A minibinder against the acetyltransferase Pat

A single tryptophan stands out at this site on Pat, an acetyltransferase from Pseudomonadota. Its broad indole ring projects from a helix, while neighbouring strands and loops present a mixture of aliphatic, polar and charged side chains. The designed partner is a helical minibinder of 67 residues.

Target sequence: MPALDYPSHLVEDWQLRDGTPVRIRPILADDLEMHTAFVAGLSSETAYHRLLSPRKPQPDELWRWTHIDYDHELALIATTEVDGMEQQMGVVRYVRGDTPETVHIAEFAVVIADAWQRHGLAARLMRKLIDAAAQAGVKQLADITLYDNIAMLALARKLGFRLRRDAGNPNVTRLRLTLDPAPD

Starting binder sequence: NYYFFFFNIEEKYLFLSLQYLVENKGKTPEEAYEYIKKKLKEEGAPEKDLKLLKIAFEDFKKYLKSQ

Backbone model:
């Protein structure tokens, strides 16, 4: 059943500018060990800026992040091969709201491993996620970040997000992207 | 409880609000927690939002210890 739900049309082979081969694909349940290593390998700075928590994820959280339904949520990972072994470079994901009133809005996240930052990978992954979300009927993507997260703000502007200062917390910028309707 | 921690905008916002009150407004962590809790109750926030605040507060205390 999970194999029949896997959105294989989202698989893409790509290259970084330096020629490094990249596979972009939806996350699989079998990726648990690789995804665990990816998260464990993030620097404290990257973990704080992207996860906004210094705590290590618990094993049950890592399991759930790899065991998704591809409908309510989607995660796209970027991987490369090192010595015949697949290694995760980054992830983008969204989760739709839980109610009929919020199901058209999805919260998103983007995390790139320290070694693969500044290669255009975040923008590429996010463009695929945005397109996939639109095709799935998501009408808005949303996140928040710190006002001084220059890299995230620059990425969000490049992708067409609207940025708004939070009225209650001047350290917070809210990010929203309205998605075009999927073609018939 | 929403277990995909880094996808929960409301939990992120509550964490960042605690941080703002402590680092920029001089509150203790406990004072910041009680301030936000009072504001949520005054606004009629549902119990799930108070539970998220508690989760964010526990994460924020762990963050402070790691500094």
């Amino acid at each position: 059943m999970p194999a029949l739900d896997y959105p294989s049309h989202l698989v893409e082979d790509w290259q970084l500018r330096d020629g490094t081969p990249v596979r972009i694909r939806p996350i699989l349940a079998d990726d648990l060990e690789m995804h665990t290593a990816f998260v464990a390998g993030l620097s404290s700075e990257t973990a704080y800026h992207r996860l906004l928590s210094p705590r290590k994820p618990q094993p049950d959280e890592l399991w759930r992040w790899t065991h998704i339904d591809y409908d309510h949520e989607l995660a796209l990972i970027a991987t490369t091969e090192v010595d015949g072994m697949e290694q995760q470079m980054g992830v983008v994901r969204y989760v739709r709201g839980d109610t009929p009133e919020t199901v058209h809005i999805a919260e998103f996240a983007v995390v790139i491993a320290d070694a693969w930052q500044r290669h255009g990978l975040a923008a590429r992954l996010m463009r695929k996620l945005i397109d996939a979300a639109a095709q799935a009927g998501v009408k808005q993507l949303a996140d928040i970040t710190l006002y001084d997260n220059i890299a995230m703000l620059a990425l969000a502007r490049k992708l067409g997000f609207r940025l708004r200062r939070d009225a209650g917390n001047p350290n917070v910028t809210r990010l929203r992207l309205t998605l075009d309707p999927a073609p018939d | 409880n929403y277990y995909f921690f880094f996808f929960n905008i409301e939990e992120k916002y509550l964490f960042l609000s605690l941080q703002y009150l402590v680092e920029n407004k001089g509150k203790t962590p406990e004072e910041a927690y009680e301030y936000i809790k009072k504001k949520l109750k005054e606004e009629g926030a549902p119990e799930k939002d108070l539970k998220l605040l508690k989760i964010a507060f526990e994460d924020f205390k762990k963050y402070l210890k790691s500094q």

The tryptophan is the target's Trp65, and in the starting model the binder's aromatic N-terminal loop lies against it. The binder's first helix runs past the target strand containing Ile144 and the loop containing Asn169, while its third helix approaches the target's Tyr48 and Pro54.

Nothing here is measured in a laboratory: the structures are predicted, and each effect is judged from the computed interface. Every candidate carries one substitution in the binder and is compared with the reference, the best design up to that point.

Candidate 1. Y13A, in the first helix, causes a large decrease in predicted affinity. The binder's Tyr13 rests against the target's Ile144, Asn169 and Val172 and forms a hydrogen bond with Asp166. With alanine, the model cannot place the binder reliably. A methyl group offers neither the ring's surface nor its hydroxyl, and both losses may contribute. The starting design remains the reference.

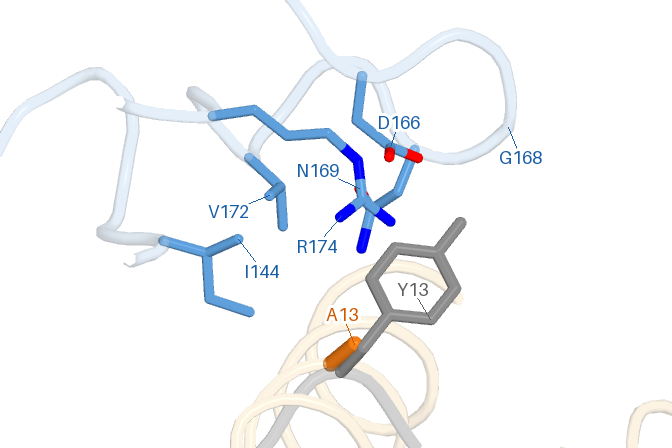
Y13A beside the target's Ile144, Asp166, Asn169 and Val172, with the old side chain in gray, the new one in orange and target residues in blue. The close-ups each come from a single predicted structure, whose polar contacts are dashed; the description keeps to bonds found in a majority of the models.

Candidate 2. With I9L, near the start of the first helix, the binder is predicted to bind more weakly. Leucine preserves isoleucine's backbone hydrogen bond to the target's Glu107 and its contacts with Ala142, Asp143 and Ile144, but the binder settles in a somewhat different position. Since the partners are unchanged, shape is a plausible cause: isoleucine branches closer to the backbone and may fit these strands better. Ile9 stays.

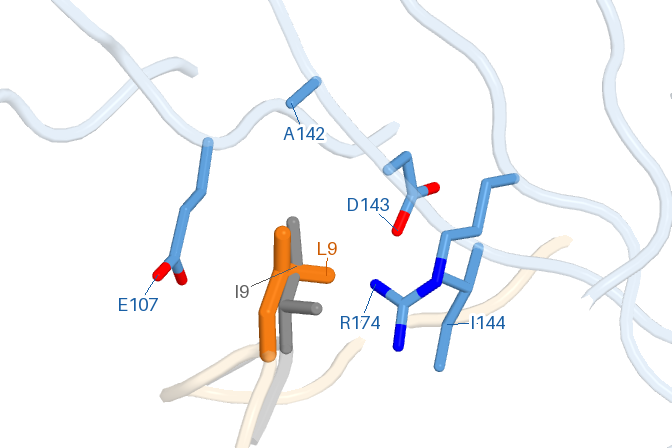
I9L with the target's Glu107, Ala142, Asp143 and Ile144.

Candidate 3. Y3M, in the N-terminal loop, leaves predicted affinity essentially unchanged. The binder's Tyr3 leans on the target's Arg64, whereas methionine finds no lasting partner. Elsewhere, the binder's Tyr13 gains contact with the target's Arg174. The ring at position 3 appears dispensable, but the substitution offers no advantage and is not carried forward.

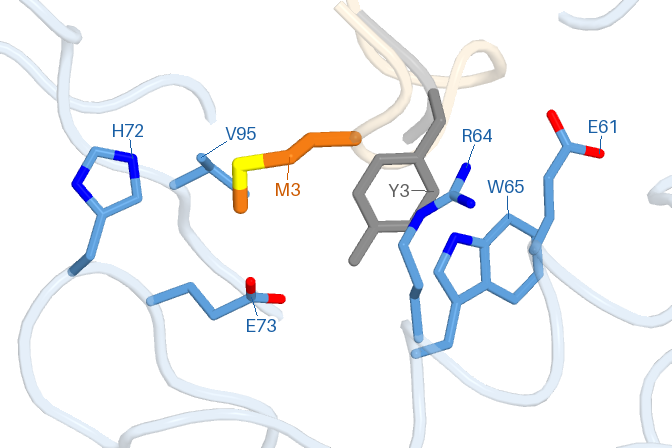
Y3M near the target's Arg64, Trp65 and Glu73.

Candidate 4. S17A, in the first helix, is expected to reduce affinity sharply. Serine and alanine both only graze the target's Asn169, and the binder's Phe4 even gains contact with the target's Leu51. These contacts do not explain so large an effect. The serine hydroxyl may matter beside this polar loop, although it makes no evident hydrogen bond to the target. Alanine is not adopted.

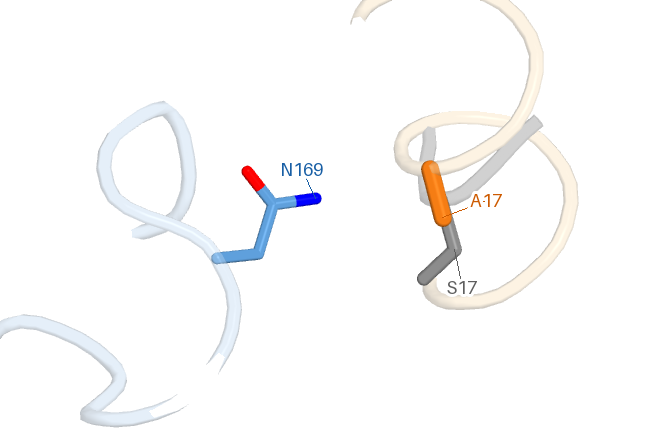
S17A next to the target's Asn169.

Candidate 5. F4R has no appreciable effect on predicted affinity. The loop's Phe4 lies against the target's Trp65 and Glu73, and arginine keeps no stable contact with either. Exchanging a hydrophobic ring for a charged chain at no apparent cost suggests that the ring contributes little. The reference is unchanged.

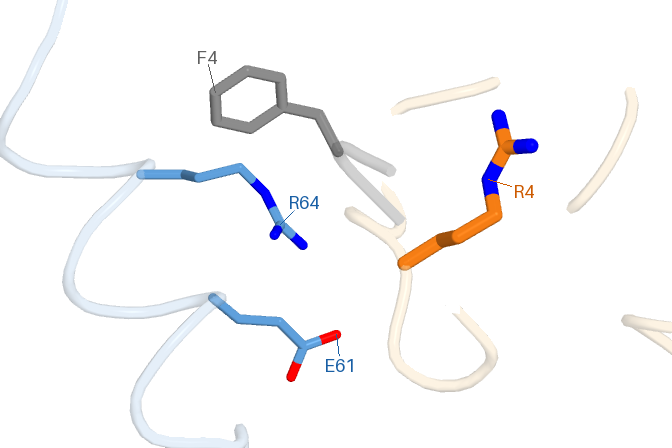
F4R near the target's Glu61 and Arg64, with the old binder superimposed on the new pose.

Candidate 6. Predicted affinity decreases with I9W. Tryptophan loses isoleucine's hold on the target, including the backbone hydrogen bond to Glu107, and the binder moves. Its Phe7 leaves the target's Arg93 and Ala109, its Asp59 gains packing against the target's Arg55, and its Glu10 comes close to the target's similarly charged Glu107. The indole is probably too bulky for the space that isoleucine occupies, and Ile9 is retained.

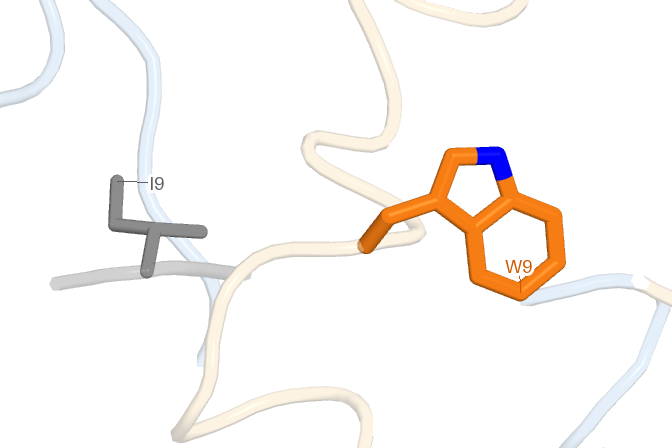
I9W with the old binder superimposed on the new pose and no target residue near enough to be drawn.

Candidate 7. F7W is predicted to bind about as tightly as the reference. The loop's Phe7 covers the target's Arg93, Val95 and Ala109, while tryptophan touches Ser53 instead. As the binder readjusts, its Phe4 reaches the target's Leu51 and its Phe5 reaches Val91. The loop seems able to trade one set of contacts for another, and Phe7 stays.

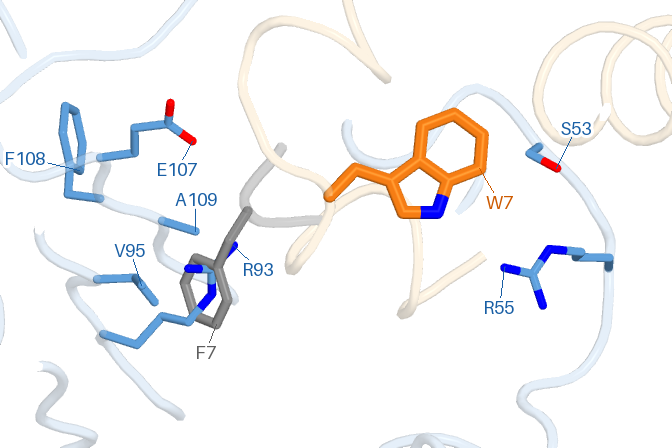
F7W among the target's Ser53, Arg93, Val95 and Ala109.

Candidate 8. F15L, in the first helix, is expected to reduce affinity. The binder's Phe15 meets the ring of the target's Tyr48, but leucine only brushes Leu52 and Ser53. The binder's Tyr13 also loses the target's Ile144. New contacts from the binder's Tyr2 to the target's Arg64, and a hydrogen bond from its Ser17 to the target's Asn169, do not compensate. The reach and flat face of phenylalanine probably suit this position better, and it is kept.

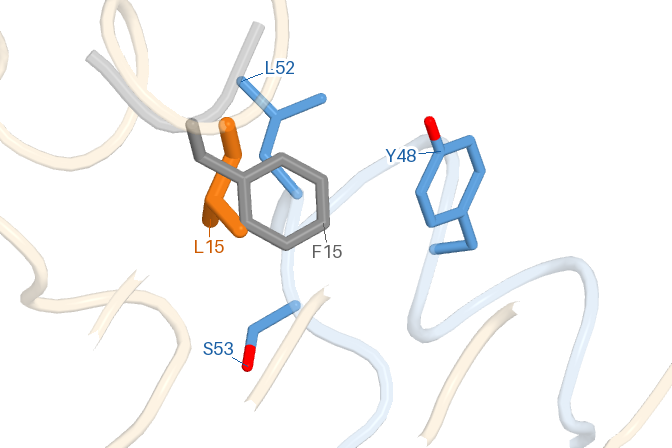
F15L with the target's Tyr48, Leu52 and Ser53.

Candidate 9. Predicted affinity holds steady with F4L. Leucine gives up the ring's contacts with the target's Trp65 and Glu73 and merely skims Arg55, while the binder's Phe7 comes against Trp65. As with arginine, the loop appears to manage without an aromatic residue here. The substitution is set aside.

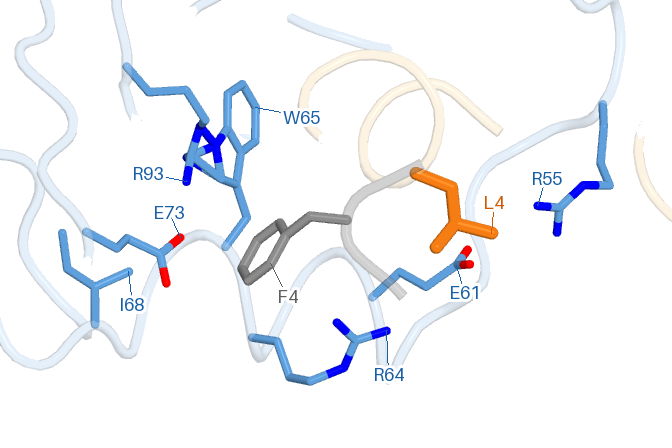
F4L near the target's Arg55, Trp65 and Glu73.

Candidate 10. With S17N, predicted affinity increases. Where the binder's serine makes only glancing contact with the target's Asn169, asparagine forms a hydrogen bond. Its amide extends farther and can both donate and accept, which suits an amide partner. Taken with the alanine result, this suggests that position 17 benefits from a polar group able to reach the target loop. This candidate becomes the reference.

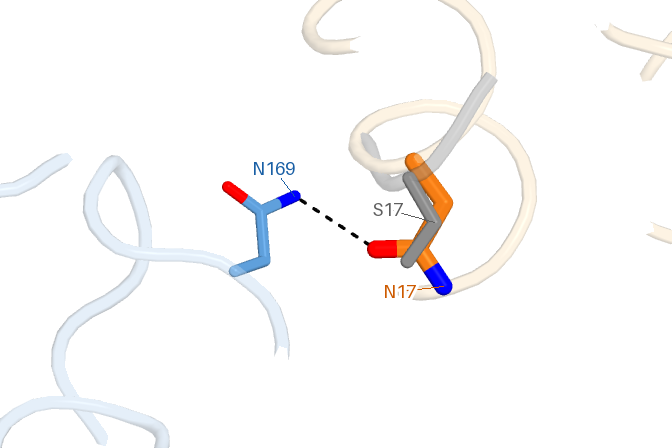
S17N next to the target's Asn169.

Candidate 11. Y3F makes no clear difference to predicted affinity. In the present reference the loop's Tyr3 has no persistent partner, whereas phenylalanine rests on the target's Trp65. An additional aromatic contact at this end of the binder therefore need not bring a gain. Tyr3 is retained.

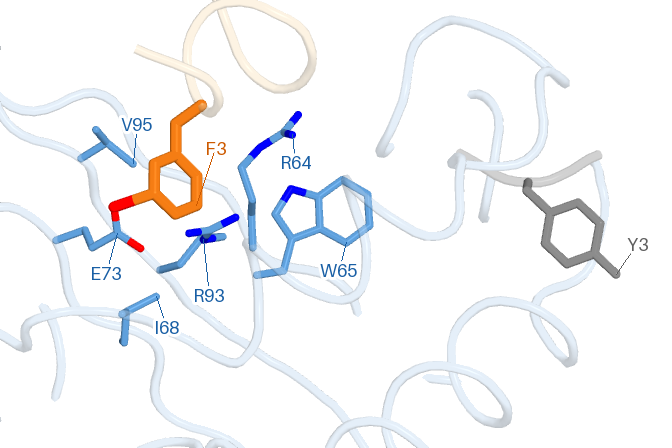
Y3F near the target's Arg64, Trp65 and Arg93, with the old binder superimposed on the new pose.

Candidate 12. The binder carrying L16Q, in the first helix, is predicted to bind far more weakly. Glutamine keeps leucine's contacts with the target's Leu52, Leu146 and Val172 and the backbone hydrogen bond to Asn169. It even adds hydrogen bonds to the target's Tyr48 and the backbone of Leu52. However, the binder is displaced: its Phe6 leaves the target's Leu51 and Trp65, its Ile9 leaves Ala142, and its Phe7 moves onto Thr102, Ile105 and Glu107. Burying an amide among nonpolar side chains probably costs more than the new bonds return. Glutamine is not adopted.

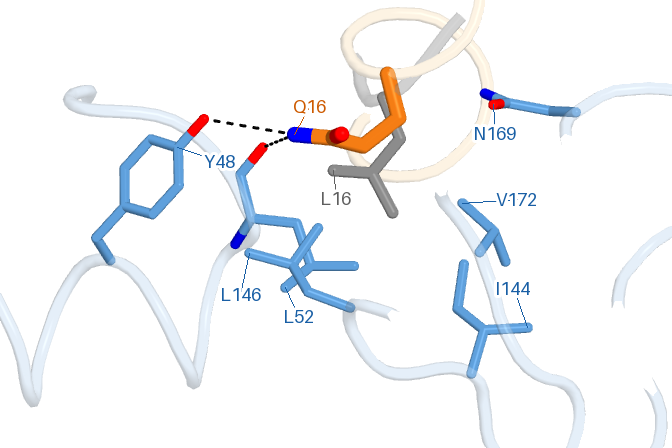
L16Q among the target's Tyr48, Leu52, Leu146, Asn169 and Val172.

Candidate 13. I9R lowers predicted affinity. Arginine maintains the backbone hydrogen bond to the target's Glu107 and still touches Asp143 and Ile144, but it loses Ala142 and brings its positive charge near the target's Arg174. Repulsion may add to the penalty. Yet leucine, tryptophan and arginine all disturb the binder's placement, so a preference for isoleucine's shape is the likelier common explanation. Ile9 stays.

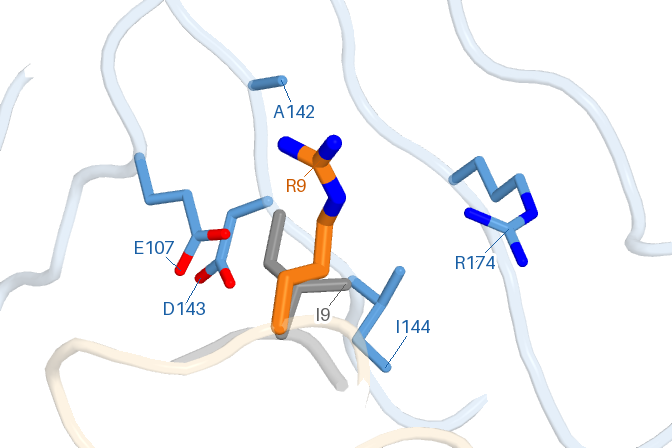
I9R with the target's Glu107, Asp143, Ile144 and Arg174.

Candidate 14. A large fall in predicted affinity follows K12P, in the first helix. The binder's Lys12 lays its hydrocarbon chain against the target's Leu52 and Ile144 and forms a salt bridge with Asp143. Proline retains only Leu52, and the binder docks in a different arrangement. Proline also lacks a backbone NH and can distort a helix, so the loss cannot be assigned to the salt bridge alone. Lys12 is kept.

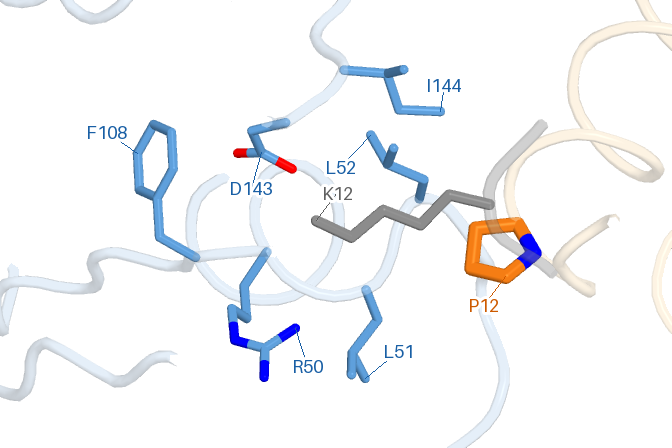
K12P near the target's Leu52, Asp143 and Ile144.

Candidate 15. F7W, now on the background containing Asn17, leaves predicted affinity at about the same level. Here the loop's Phe7 has no settled contact, while tryptophan lies against the target's Trp65 and Arg93. These partners differ from those in candidate 7, which suggests a loop without one strongly preferred arrangement. The reference stands.

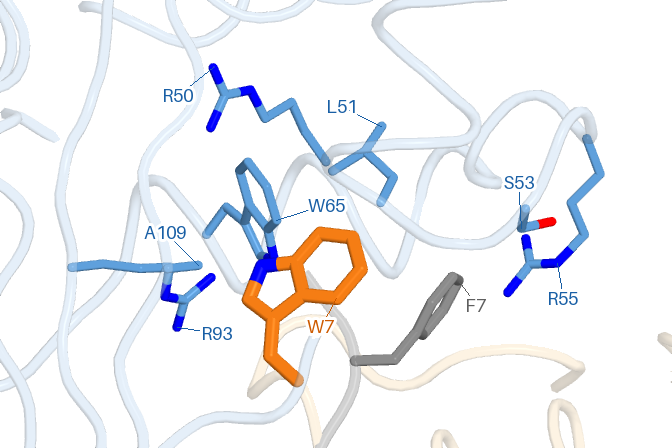
F7W near the target's Trp65, Arg93 and Ala109.

Candidate 16. L16F is expected to enhance affinity. Phenylalanine preserves leucine's contacts with the target's Leu146 and Val172 and the backbone hydrogen bond to Asn169. It gives up Leu52 but reaches Leu51, Ile144 and Thr145, and the binder's Phe7 also gains the target's Leu51. The larger ring appears to fill this hydrophobic patch more completely, consistent with the poor result for polar glutamine. The design with Phe16 and Asn17 becomes the reference.

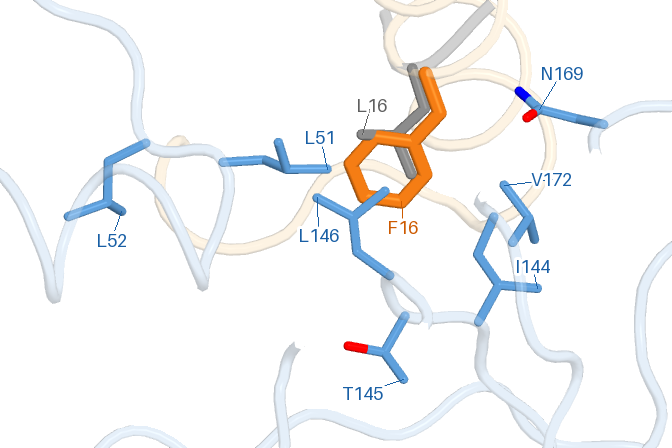
L16F among the target's Leu51, Ile144, Thr145, Leu146 and Val172.

Candidate 17. With F5Y, predicted affinity is much as before. The loop's Phe5 lightly touches the target's Leu51, Leu52 and Trp65. Tyrosine is similarly marginal, brushing Leu51 and Arg55 as the binder repositions. The added hydroxyl finds no evident hydrogen-bond partner on the target, and Phe5 is retained.

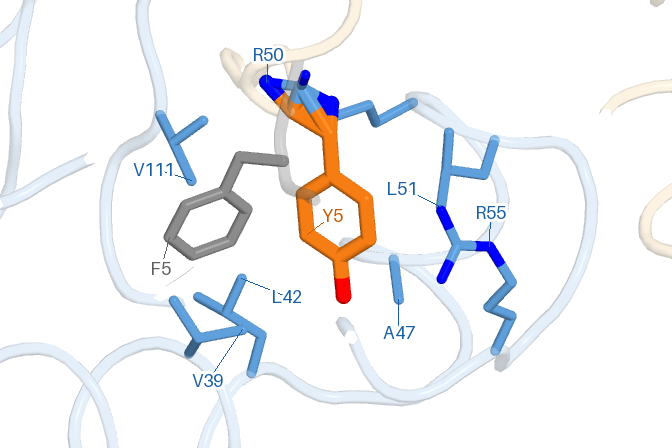
F5Y near the target's Arg50, Leu51 and Arg55.

Candidate 18. F4M neither raises nor lowers predicted affinity appreciably. The loop's Phe4 now only skims the target's Ser53, Arg55 and Trp65, and methionine makes no lasting contact. The binder's Phe7 exchanges the target's Leu51 for Arg93, while its Phe15 and Phe16 gain Leu52. Position 4 again seems indifferent to side-chain chemistry, and the reference is unchanged.

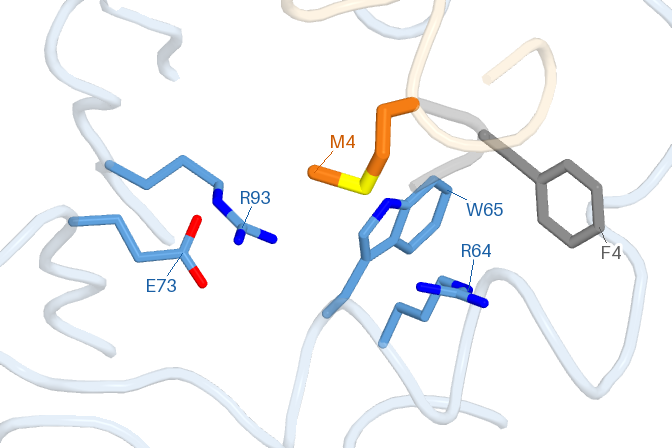
F4M near the target's Arg64, Trp65, Glu73 and Arg93, with the old binder superimposed on the new pose.

The best design overall is candidate 16, which combines S17N and L16F. It is predicted to bind more tightly than the starting design, and its interface is modelled with confidence.

Final binder sequence: NYYFFFFNIEEKYLFFNLQYLVENKGKTPEEAYEYIKKKLKEEGAPEKDLKLLKIAFEDFKKYLKSQ

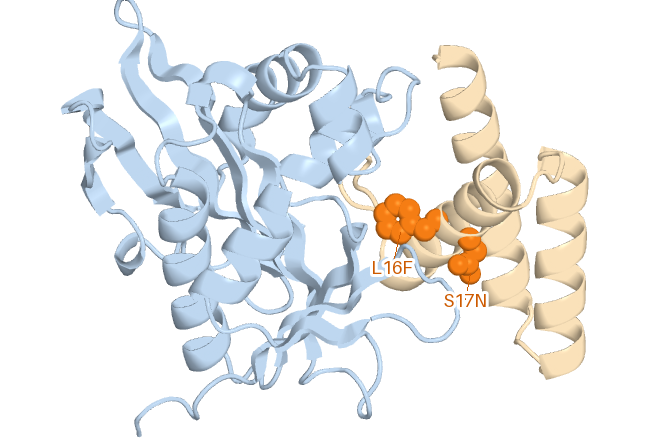
The final complex, with the target in pale blue, the binder in pale orange and the side chains that differ from the start as orange spheres.

For this target, the predictions favor an interface carried by the binder's first helix. Position 9 prefers isoleucine against the target's Glu107 and the strand from Ala142 to Ile144. Position 12 is served by lysine, which pairs with the target's Asp143, and position 13 by tyrosine, which covers Ile144 and Val172 and bonds to Asp166. Position 15 prefers phenylalanine to leucine, although its partner changes from the target's Tyr48 to Leu51 in the final model. Position 16 favors a large nonpolar ring beside the target's Leu146 and Val172, and position 17 an amide that can bond to Asn169.

The binder's Phe6, Gln19, Tyr20, Lys62 and Tyr63 also contact the target in the final model, but their importance is untested. Loop positions 3, 4, 5 and 7 tolerate every substitution tried, so further contacts around the target's prominent Trp65 promise little. The predictions argue against reshaping or charging position 9, introducing proline at 12, trimming the side chains at 13, 15 or 17, and placing a polar group at 16, even one that makes new hydrogen bonds.